# Side-chain chemistry at an antibody interface with TusB

This site on TusB, a protein from *Escherichia coli* O157:H7, asks a binder to satisfy opposite charges that lie close together. One helix presents glutamate near arginine, another presents aspartate near arginine and lysine, and the strands and loops between them mix nonpolar side chains with exposed backbone. All structures and binding effects described here are computed, and none is measured.

Target sequence: MLHTLHRSPWLTDFAALLRLLSEGDELLLLQDGVTAAVDGNRYLESLRNAPIKVYALNEDLIARGLTGQISNDIIPIDYTDFVRLTVKHSGQMAW

Starting antibody Fv: VH: EVTLKESGPALVKPTQTLTLTCTFSGFSHSFSSIRVGWIRQPPGKALEWLANIFGNDVKQYNPSLKNRLTISKDTSKNQVVLTMTNMDPVDTATYYCARISQYYFVVWGQGTMVTVSS VL: DIQMTQSPSSLSASVGDRVTITCLASEDLFPGLAWYQQKPGKAPKLLIYAITLLQSGVPSRFSGSGSGTDYTLTISSLQPEDFATYYCQQSESLPLTFGGGTKVEIK

Folding the sequences together gives this model.
Amino acid sequence: MLHTLHRSPWLTDFAALLRLLSEGDELLLLQDGVTAAVDGNRYLESLRNAPIKVYALNEDLIARGLTGQISNDIIPIDYTDFVRLTVKHSGQMAW
Amino acid sequence: EVTLKESGPALVKPTQTLTLTCTFSGFSHSFSSIRVGWIRQPPGKALEWLANIFGNDVKQYNPSLKNRLTISKDTSKNQVVLTMTNMDPVDTATYYCARISQYYFVVWGQGTMVTVSS
Amino acid sequence: DIQMTQSPSSLSASVGDRVTITCLASEDLFPGLAWYQQKPGKAPKLLIYAITLLQSGVPSRFSGSGSGTDYTLTISSLQPEDFATYYCQQSESLPLTFGGGTKVEIK
Repeated sequence: MLHTLHRSPWLTDFAALLRLLSEGDELLLLQDGVTAAVDGNRYLESLRNAPIKVYALNEDLIARGLTGQISNDIIPIDYTDFVRLTVKHSGQMAW
Repeated sequence: EVTLKESGPALVKPTQTLTLTCTFSGFSHSFSSIRVGWIRQPPGKALEWLANIFGNDVKQYNPSLKNRLTISKDTSKNQVVLTMTNMDPVDTATYYCARISQYYFVVWGQGTMVTVSS
Repeated sequence: DIQMTQSPSSLSASVGDRVTITCLASEDLFPGLAWYQQKPGKAPKLLIYAITLLQSGVPSRFSGSGSGTDYTLTISSLQPEDFATYYCQQSESLPLTFGGGTKVEIK
């Protein structure tokens, strides 16, 4: 399952997201959701405790001036990589 | 920031159970980041992944060893424990614990050499 | 299981040489490929993650590339401190697997 986070983590049911994450799932941060990638925030630590990979769309990071503030635990990706993630997983869940 | 140190016996007899402890410390002031894997390396040979444990208590085992491995954590002591049953001389190796990020091993302990011999 | 085949198993090079180490995966990786350096008697150290991303504190002479099943670690100008064994690791699927290693010796 590919999970996508489109809103800032405090504007979404982040606890529900964390409960639904299963081994083999991946999380992609998009739009305002890329704020979850900022180093030092409590939502990032919750993601670090889960057995999943976390990506952030680099264009959304650039648009928000966040590229210098992102945790090393988050993998920045471009649109080509985004398409590859959507093909890799049989289903999606938006948050 | 995070440091890890392995501890356990240097010598184990065949058929005995090995118990290794990984103790971690560092700057994780507001975060309880228990994301630890165990990797071993026989002398002069390649690395072999053994097991992972995550802060949400998800555990993952190398299927070739899963019936012999148990991984657990004690967050109050900042410790992760690996137990491996029925040790054999082929299990002689340096055992490492390491912090996991994105299934990469980003910070490693110094390793502990375990010899399995009569 | 994804098998990782490294080549060469060893090489000798002079300070200043460009060194290339290859890792072949039995399956397509995306983006789950890392490179580690291990010096004698020491633990491994992460150099490159997600194929191309340089770990903090790693010199820029190290670079990673590749796609599909073929991956490369390059040292653009070999330094005396680069004498070590290098391992690739796939993190795409469990079990996590490593290449057999490449020992780099300084002439």

Numbering is sequential along each chain. Antibody residues carry VH or VL, and residues without a chain label belong to TusB. Each trial alters the parent sequence, meaning the best design so far.

## CDR-H3 and the flanking loops

Trial 1 makes VH Q102→E in CDR-H3, where the glutamine lies against K53, D73 and I75 and hydrogen-bonds to the backbone of V54 and D73. With this change in place, predicted binding falls. Glutamate keeps the packing but loses the bond to D73, and the salt bridge from VH R35 to D73 also disappears. An acid that cannot donate a hydrogen bond probably suits this acidic neighbor poorly.

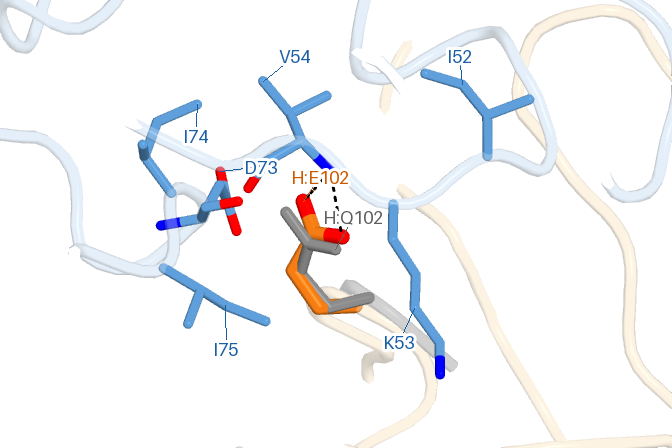
VH Q102→E near K53, V54 and D73, with the old side chain gray, the new one orange and target residues blue. Dashes in these pictures mark polar contacts in a single prediction; a bond that most other predictions lack is treated as absent in the text.

Trial 2 combines VH I34→Q with VL F30→Q, P31→N and E92→W. The old residues respectively graze N49, rest on D81, R84 and L85, touch Y55, and form salt bridges with K53 and K88. The variant is predicted to underperform the parent sequence by a wide margin. It cannot be placed reliably on TusB, so lost aromatic packing and charge pairing are only possible explanations.

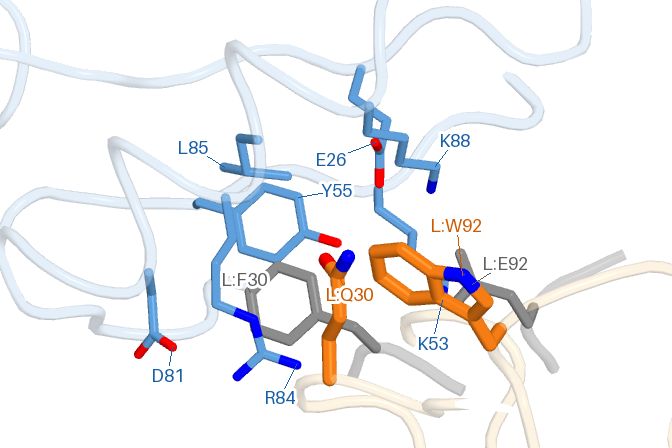
VL F30→Q and E92→W near K53, D81, R84 and K88.

Trial 3, VH Q102→W, replaces the amide bonded to V54 and D73 with a large ring. The modelled complex binds less tightly than that of the parent sequence. Tryptophan lies along N72 to I75 and keeps the D73 backbone bond, but gives up K53 and V54. It seems a poor fit for the polar strand edge.

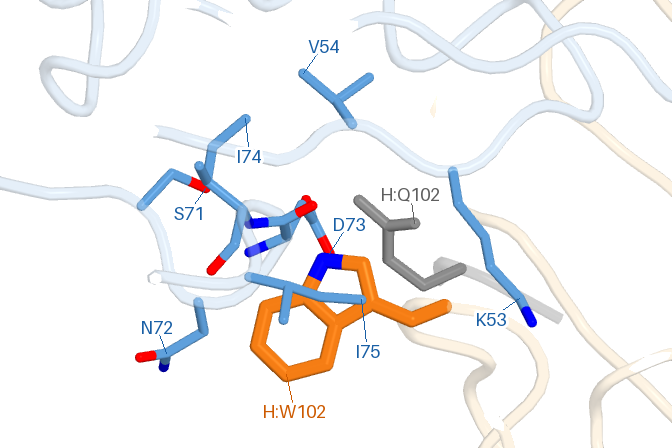
VH Q102→W near V54, N72, D73 and I75.

Trial 4 makes VH S33→E in CDR-H1, where the serine backbone hydrogen-bonds to E45. The variant is expected to bind about as well as the parent sequence. Glutamate forms a salt bridge with R48 but also approaches E45 and D73, so attraction and repulsion may cancel. The starting design remains the parent sequence.

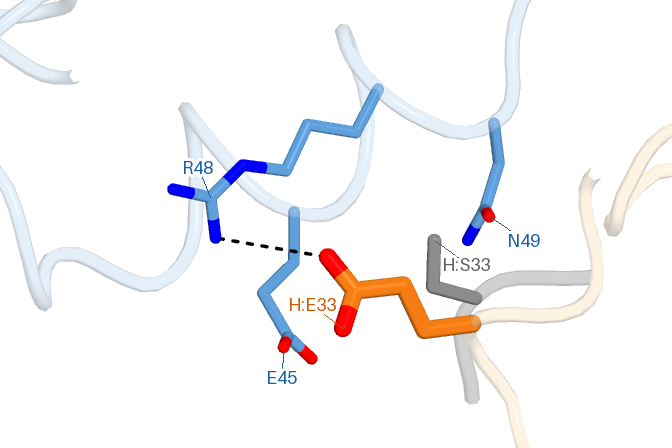
VH S33→E near E45, R48 and N49.

## CDR-L1 and the central strands

Trial 5 makes VL P31→L in CDR-L1, where proline rests on Y55. With leucine in place, predicted binding rises sharply, and the change is carried forward. Leucine only brushes Y55, I75, I77 and D81, but VL D28 gains a salt bridge with R84, and VL F30 reaches Y55 while losing its backbone bond to K88. Removing the rigid proline may let the surrounding loop settle better.

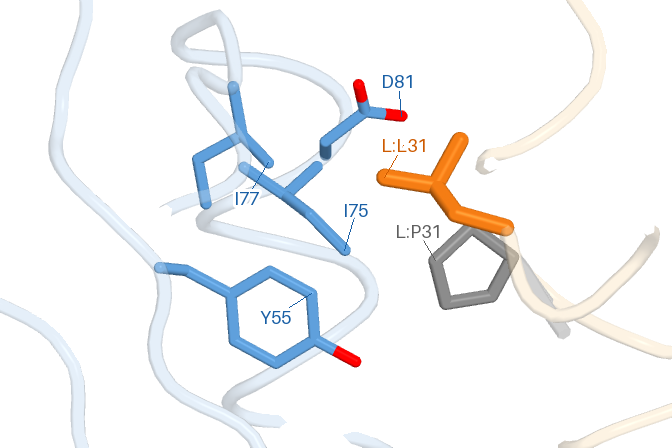
VL P31→L near Y55, I75, I77 and D81.

Trial 6, VH Q102→N, shortens the amide that contacts K53, V54 and D73. In the prediction, the binder performs like the parent sequence, which is retained. Asparagine lies against K53 and I75 and still bonds to the V54 and D73 backbone, suggesting that either amide can fill this role.

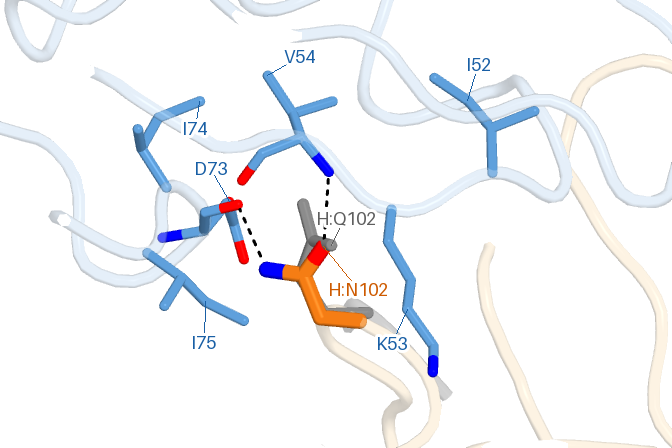
VH Q102→N near K53, V54, D73 and I75.

Trial 7 combines VH S30→K, R35→E and F54→I with VL L31→R. The old VH residues respectively skim E45, bond to the R48 backbone and cover P51, while the leucine sits loosely near I77 and D81. The computed complex binds about as tightly as before, and the changes are dropped. VL R31 pairs with D81 and VH I54 still meets P51, but VH E35 lacks the backbone bond and VH Y103 leaves P51. Gains and losses plausibly balance.

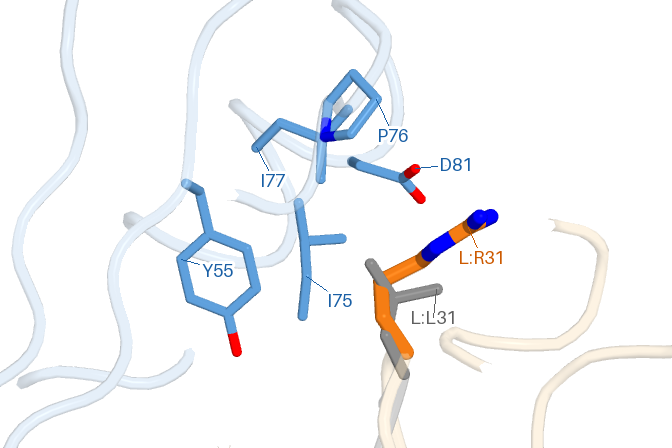
VL L31→R near Y55, I77 and D81.

Trial 8 combines VH R35→Q and Q102→N with VL G32→S and S91→G. Beforehand, VH R35 bonds to the R48 backbone despite their like charges, VH Q102 bonds to V54 and D73, VL G32 has no lasting contact, and the VL S91 backbone bonds to K53. The variant is expected to bind slightly more avidly and becomes the parent sequence.

VH Q35 bonds to the R48 and A50 backbone, VL S32 bonds to K53, and VH R99 gains a salt bridge with D73. VH N102 and VL G91 preserve the earlier hydrogen bonds. Reduced repulsion and added polar contacts may both help, but this trial isolates no single change.

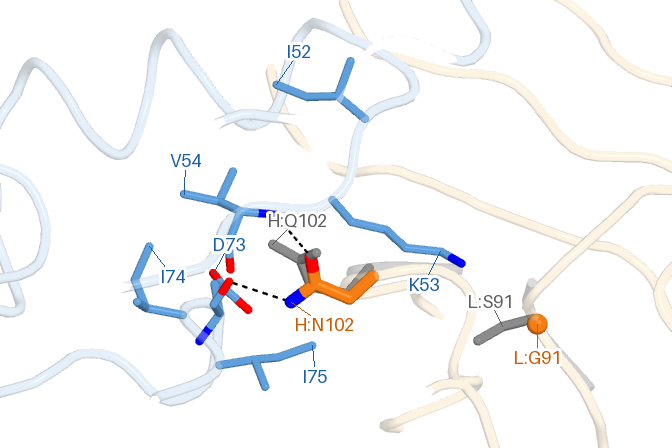
VH Q102→N and VL S91→G near K53, V54 and D73.

## The VH loops around N49, P51 and D73

Trial 9 makes VH Q60→E in CDR-H2, where glutamine hydrogen-bonds to E23. With this change in place, predicted binding stays level, and the parent sequence stands. Glutamate loses the bond and puts like charges together, so this contact probably contributes little.

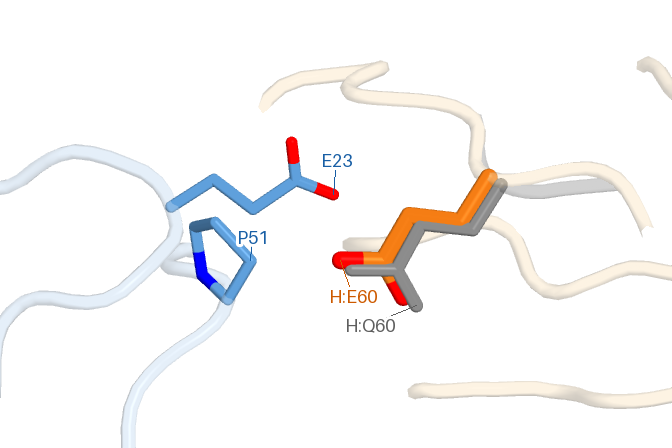
VH Q60→E near E23 and P51.

Trial 10 combines VH Q35→Y, G55→L and S101→H with the framework change VL Y49→H. The old residues respectively bond to R48 and A50, graze R48 and N49, bond to D73, and brush N72. The binder is predicted to perform like the parent sequence and is not kept. VH Y35 and VH L55 meet N49, VH H101 bonds to D73, and VL H49 bonds to the N72 backbone. VH N56 loses its bonds to N49, so the new contacts may merely replace old ones.

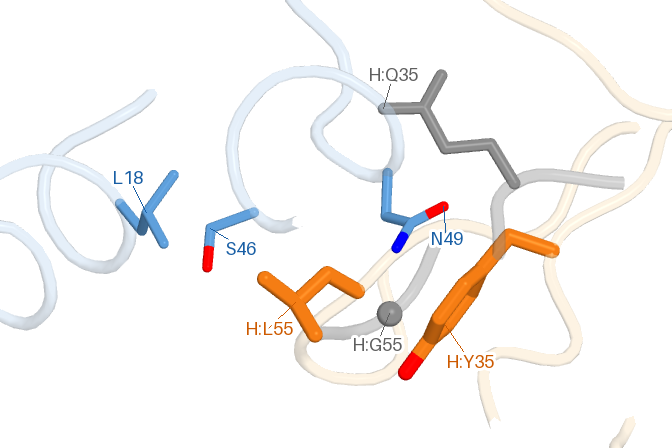
VH G55→L and Q35→Y near S46 and N49, with the old binder laid onto the new pose.

Trial 11, VH N102→Q, lengthens the amide that touches K53 and I75 and bonds to V54 and D73. The modelled complex binds slightly less tightly, so asparagine stays. Glutamine keeps those bonds, but VH Y103 loses its bond to the P51 backbone. In this background, the shorter amide may accommodate its neighbors better.

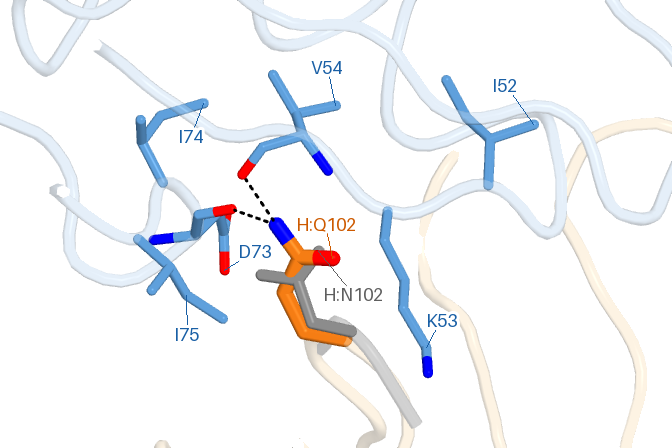
VH N102→Q near K53, V54, D73 and I75.

Trial 12 combines VH S32→H, Q35→W and G55→P with VL L31→M. The serine and glycine lightly touch N49, the glutamine bonds to R48 and A50, and the leucine rests on D81. The variant is expected to bind far less avidly than the parent sequence. VH W35 keeps the backbone bonds and spreads over A50 to I52, VH P55 meets N49, and VL M31 meets I77, while VH N56 loses part of its hold on N49. These contacts do not readily explain so large a drop.

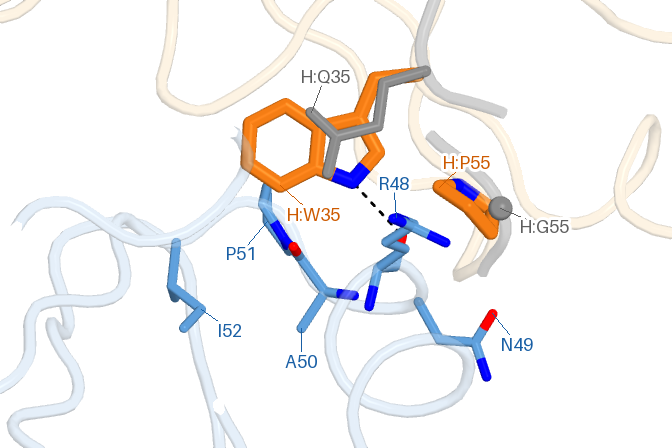
VH Q35→W and G55→P near R48, N49, A50 and P51.

## The helices facing CDR-L1 and CDR-H1

Trial 13, VL L31→K, places a positive charge where leucine lies against D81. With lysine in place, predicted binding stays level, and leucine is retained. A salt bridge to D81 forms while that between VH R99 and D73 is lost, perhaps offsetting it.

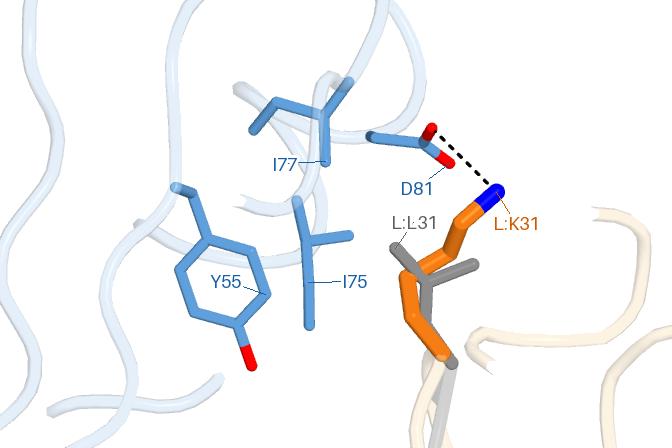
VL L31→K near Y55, I77 and D81.

Trial 14 makes VL L31→R at the same contact with D81. The binder is computed to perform like the parent sequence, which stays. Arginine also pairs with D81, and VH R99 again loses D73. The similar results for leucine, lysine and arginine suggest that the earlier gain comes mainly from removing proline.

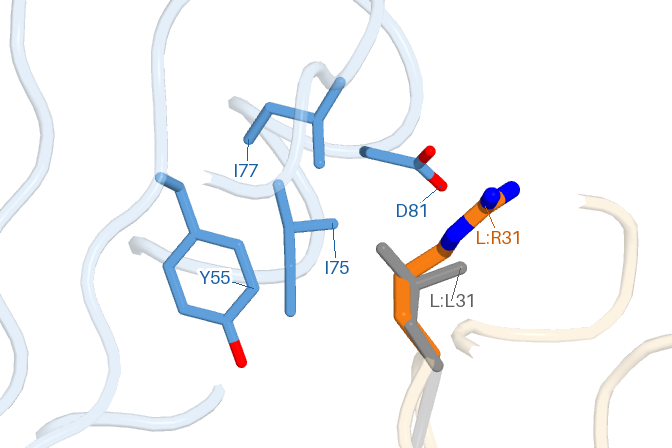
VL L31→R near Y55, I75, I77 and D81.

Trial 15 makes VH H29→W in CDR-H1, where histidine lies against R48 and hydrogen-bonds to it. The modelled complex binds about as tightly as before, and the change is dropped. Tryptophan covers E45 and R48 without the bond, so broader packing may compensate.

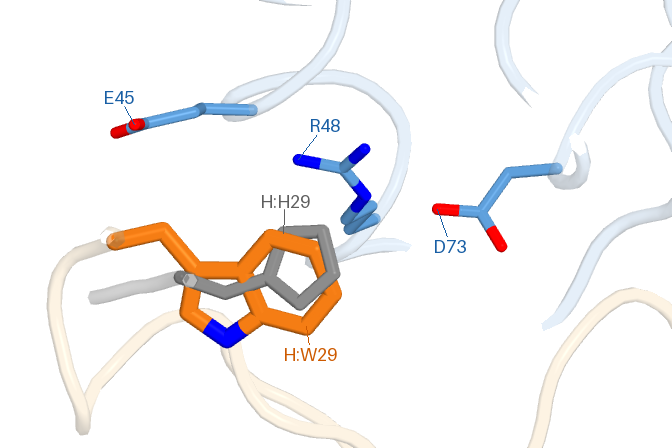
VH H29→W near E45, R48 and D73.

Trial 16 combines VH S33→L, Q35→L and N56→H with VL E92→G. The old residues respectively touch E45, bond to R48 and A50, bond to N49, and pair with K53 and K88. The variant is expected to bind far less avidly than the parent sequence. The leucines rest on N49, VH H56 makes no lasting contact, and VL G92 only grazes K53. The combined loss of hydrogen bonds and salt bridges is the likely cause.

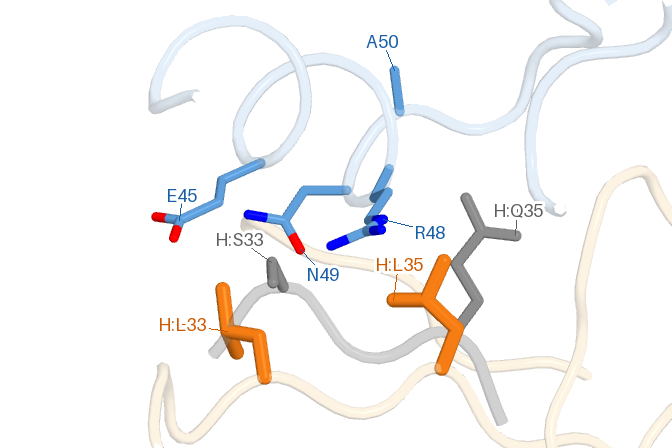
VH Q35→L and S33→L near E45, R48, N49 and A50.

Trial 17, VH H29→G, removes the histidine side chain that bonds to R48. With glycine in place, predicted binding stays level, and the parent sequence is unchanged. Glycine has no persistent contact with TusB. Since both tryptophan and glycine are tolerated, this side chain is probably just dispensable.

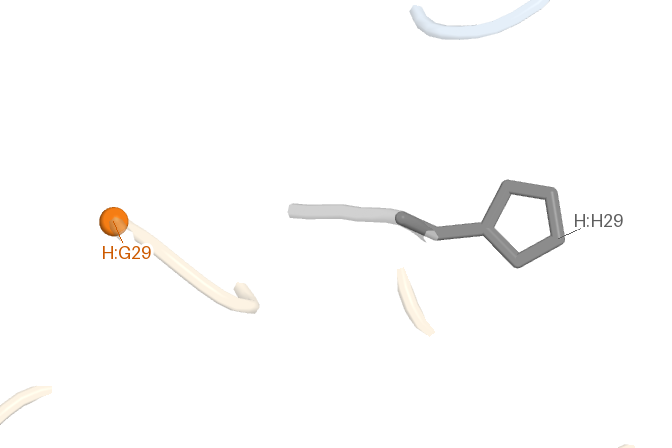
VH H29→G, with the old binder laid onto the new pose and no target residue close enough to draw.

Trial 18, VL F30→Y, adds a hydroxyl to the ring that lies on Y55, D81, R84 and L85. The binder is predicted to outperform the parent sequence slightly and replaces it. Tyrosine rests against K88 instead, while VL L31 takes up contact with Y55. The more polar ring may suit this charged helix surface.

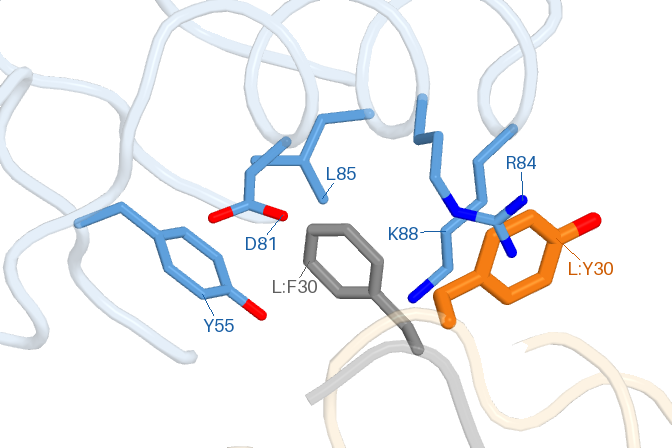
VL F30→Y near Y55, D81, R84, L85 and K88.

Trial 19 combines VH Q35→R and Y104→F with VL Y30→F and L31→P. The old residues respectively bond to the R48 backbone, skim I75, touch K88, and rest on Y55 and D81. The modelled complex binds less tightly than that of the parent sequence. VH R35 pairs with D73 but sits near the like charge of R48, VH F104 still skims I75, and the VL residues resume their starting contacts. Restoring proline is a plausible cause, given trial 5, although it is not isolated here.

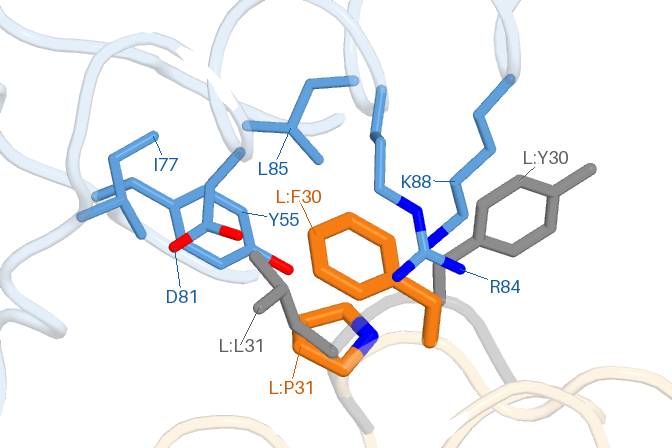
VL Y30→F and L31→P near Y55, D81, R84 and K88.

## The whole interface

The best design is that of trial 18, which is predicted to bind far better than the starting Fv. It carries VH R35→Q and Q102→N together with VL F30→Y, P31→L, G32→S and S91→G.

Final sequence: VH: EVTLKESGPALVKPTQTLTLTCTFSGFSHSFSSIQVGWIRQPPGKALEWLANIFGNDVKQYNPSLKNRLTISKDTSKNQVVLTMTNMDPVDTATYYCARISNYYFVVWGQGTMVTVSS VL: DIQMTQSPSSLSASVGDRVTITCLASEDLYLSLAWYQQKPGKAPKLLIYAITLLQSGVPSRFSGSGSGTDYTLTISSLQPEDFATYYCQQGESLPLTFGGGTKVEIK

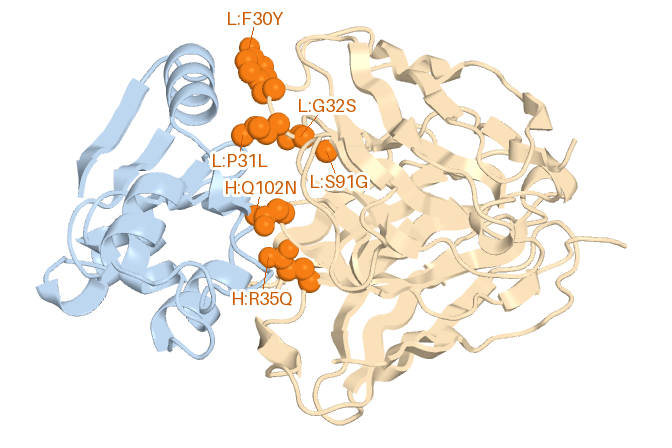
The whole final complex, with TusB pale blue, the binder pale orange and side chains that differ from the start as orange spheres.

## What TusB wants from a binder

At the center of the site, the predictions favor a neutral amide at VH 102 that bonds to the V54 and D73 backbone, with asparagine level with or slightly ahead of glutamine. In CDR-L1 they favor leucine, lysine or arginine at VL 31, and slightly prefer tyrosine to phenylalanine at VL 30.

The favored design also has glutamine at VH 35 against the R48 backbone, asparagine at VH 56 against N49, serine at VL 32 against K53, and aromatic rings at VH 54 and VH 103 over P51. Salt bridges join VH R99 to D73, VL D28 to R84, and VL E92 to K53 and K88. None of these positions is tested alone, although both variants that replace VL E92 are predicted to bind far worse.

The predictions argue against proline at VL 31, glutamate or tryptophan at VH 102, and removing several polar contacts at once. VH 29 and VH 60 tolerate the changes tried, and adding a salt bridge at VH 33 or VL 31 brings no predicted gain on this surface of mixed charge.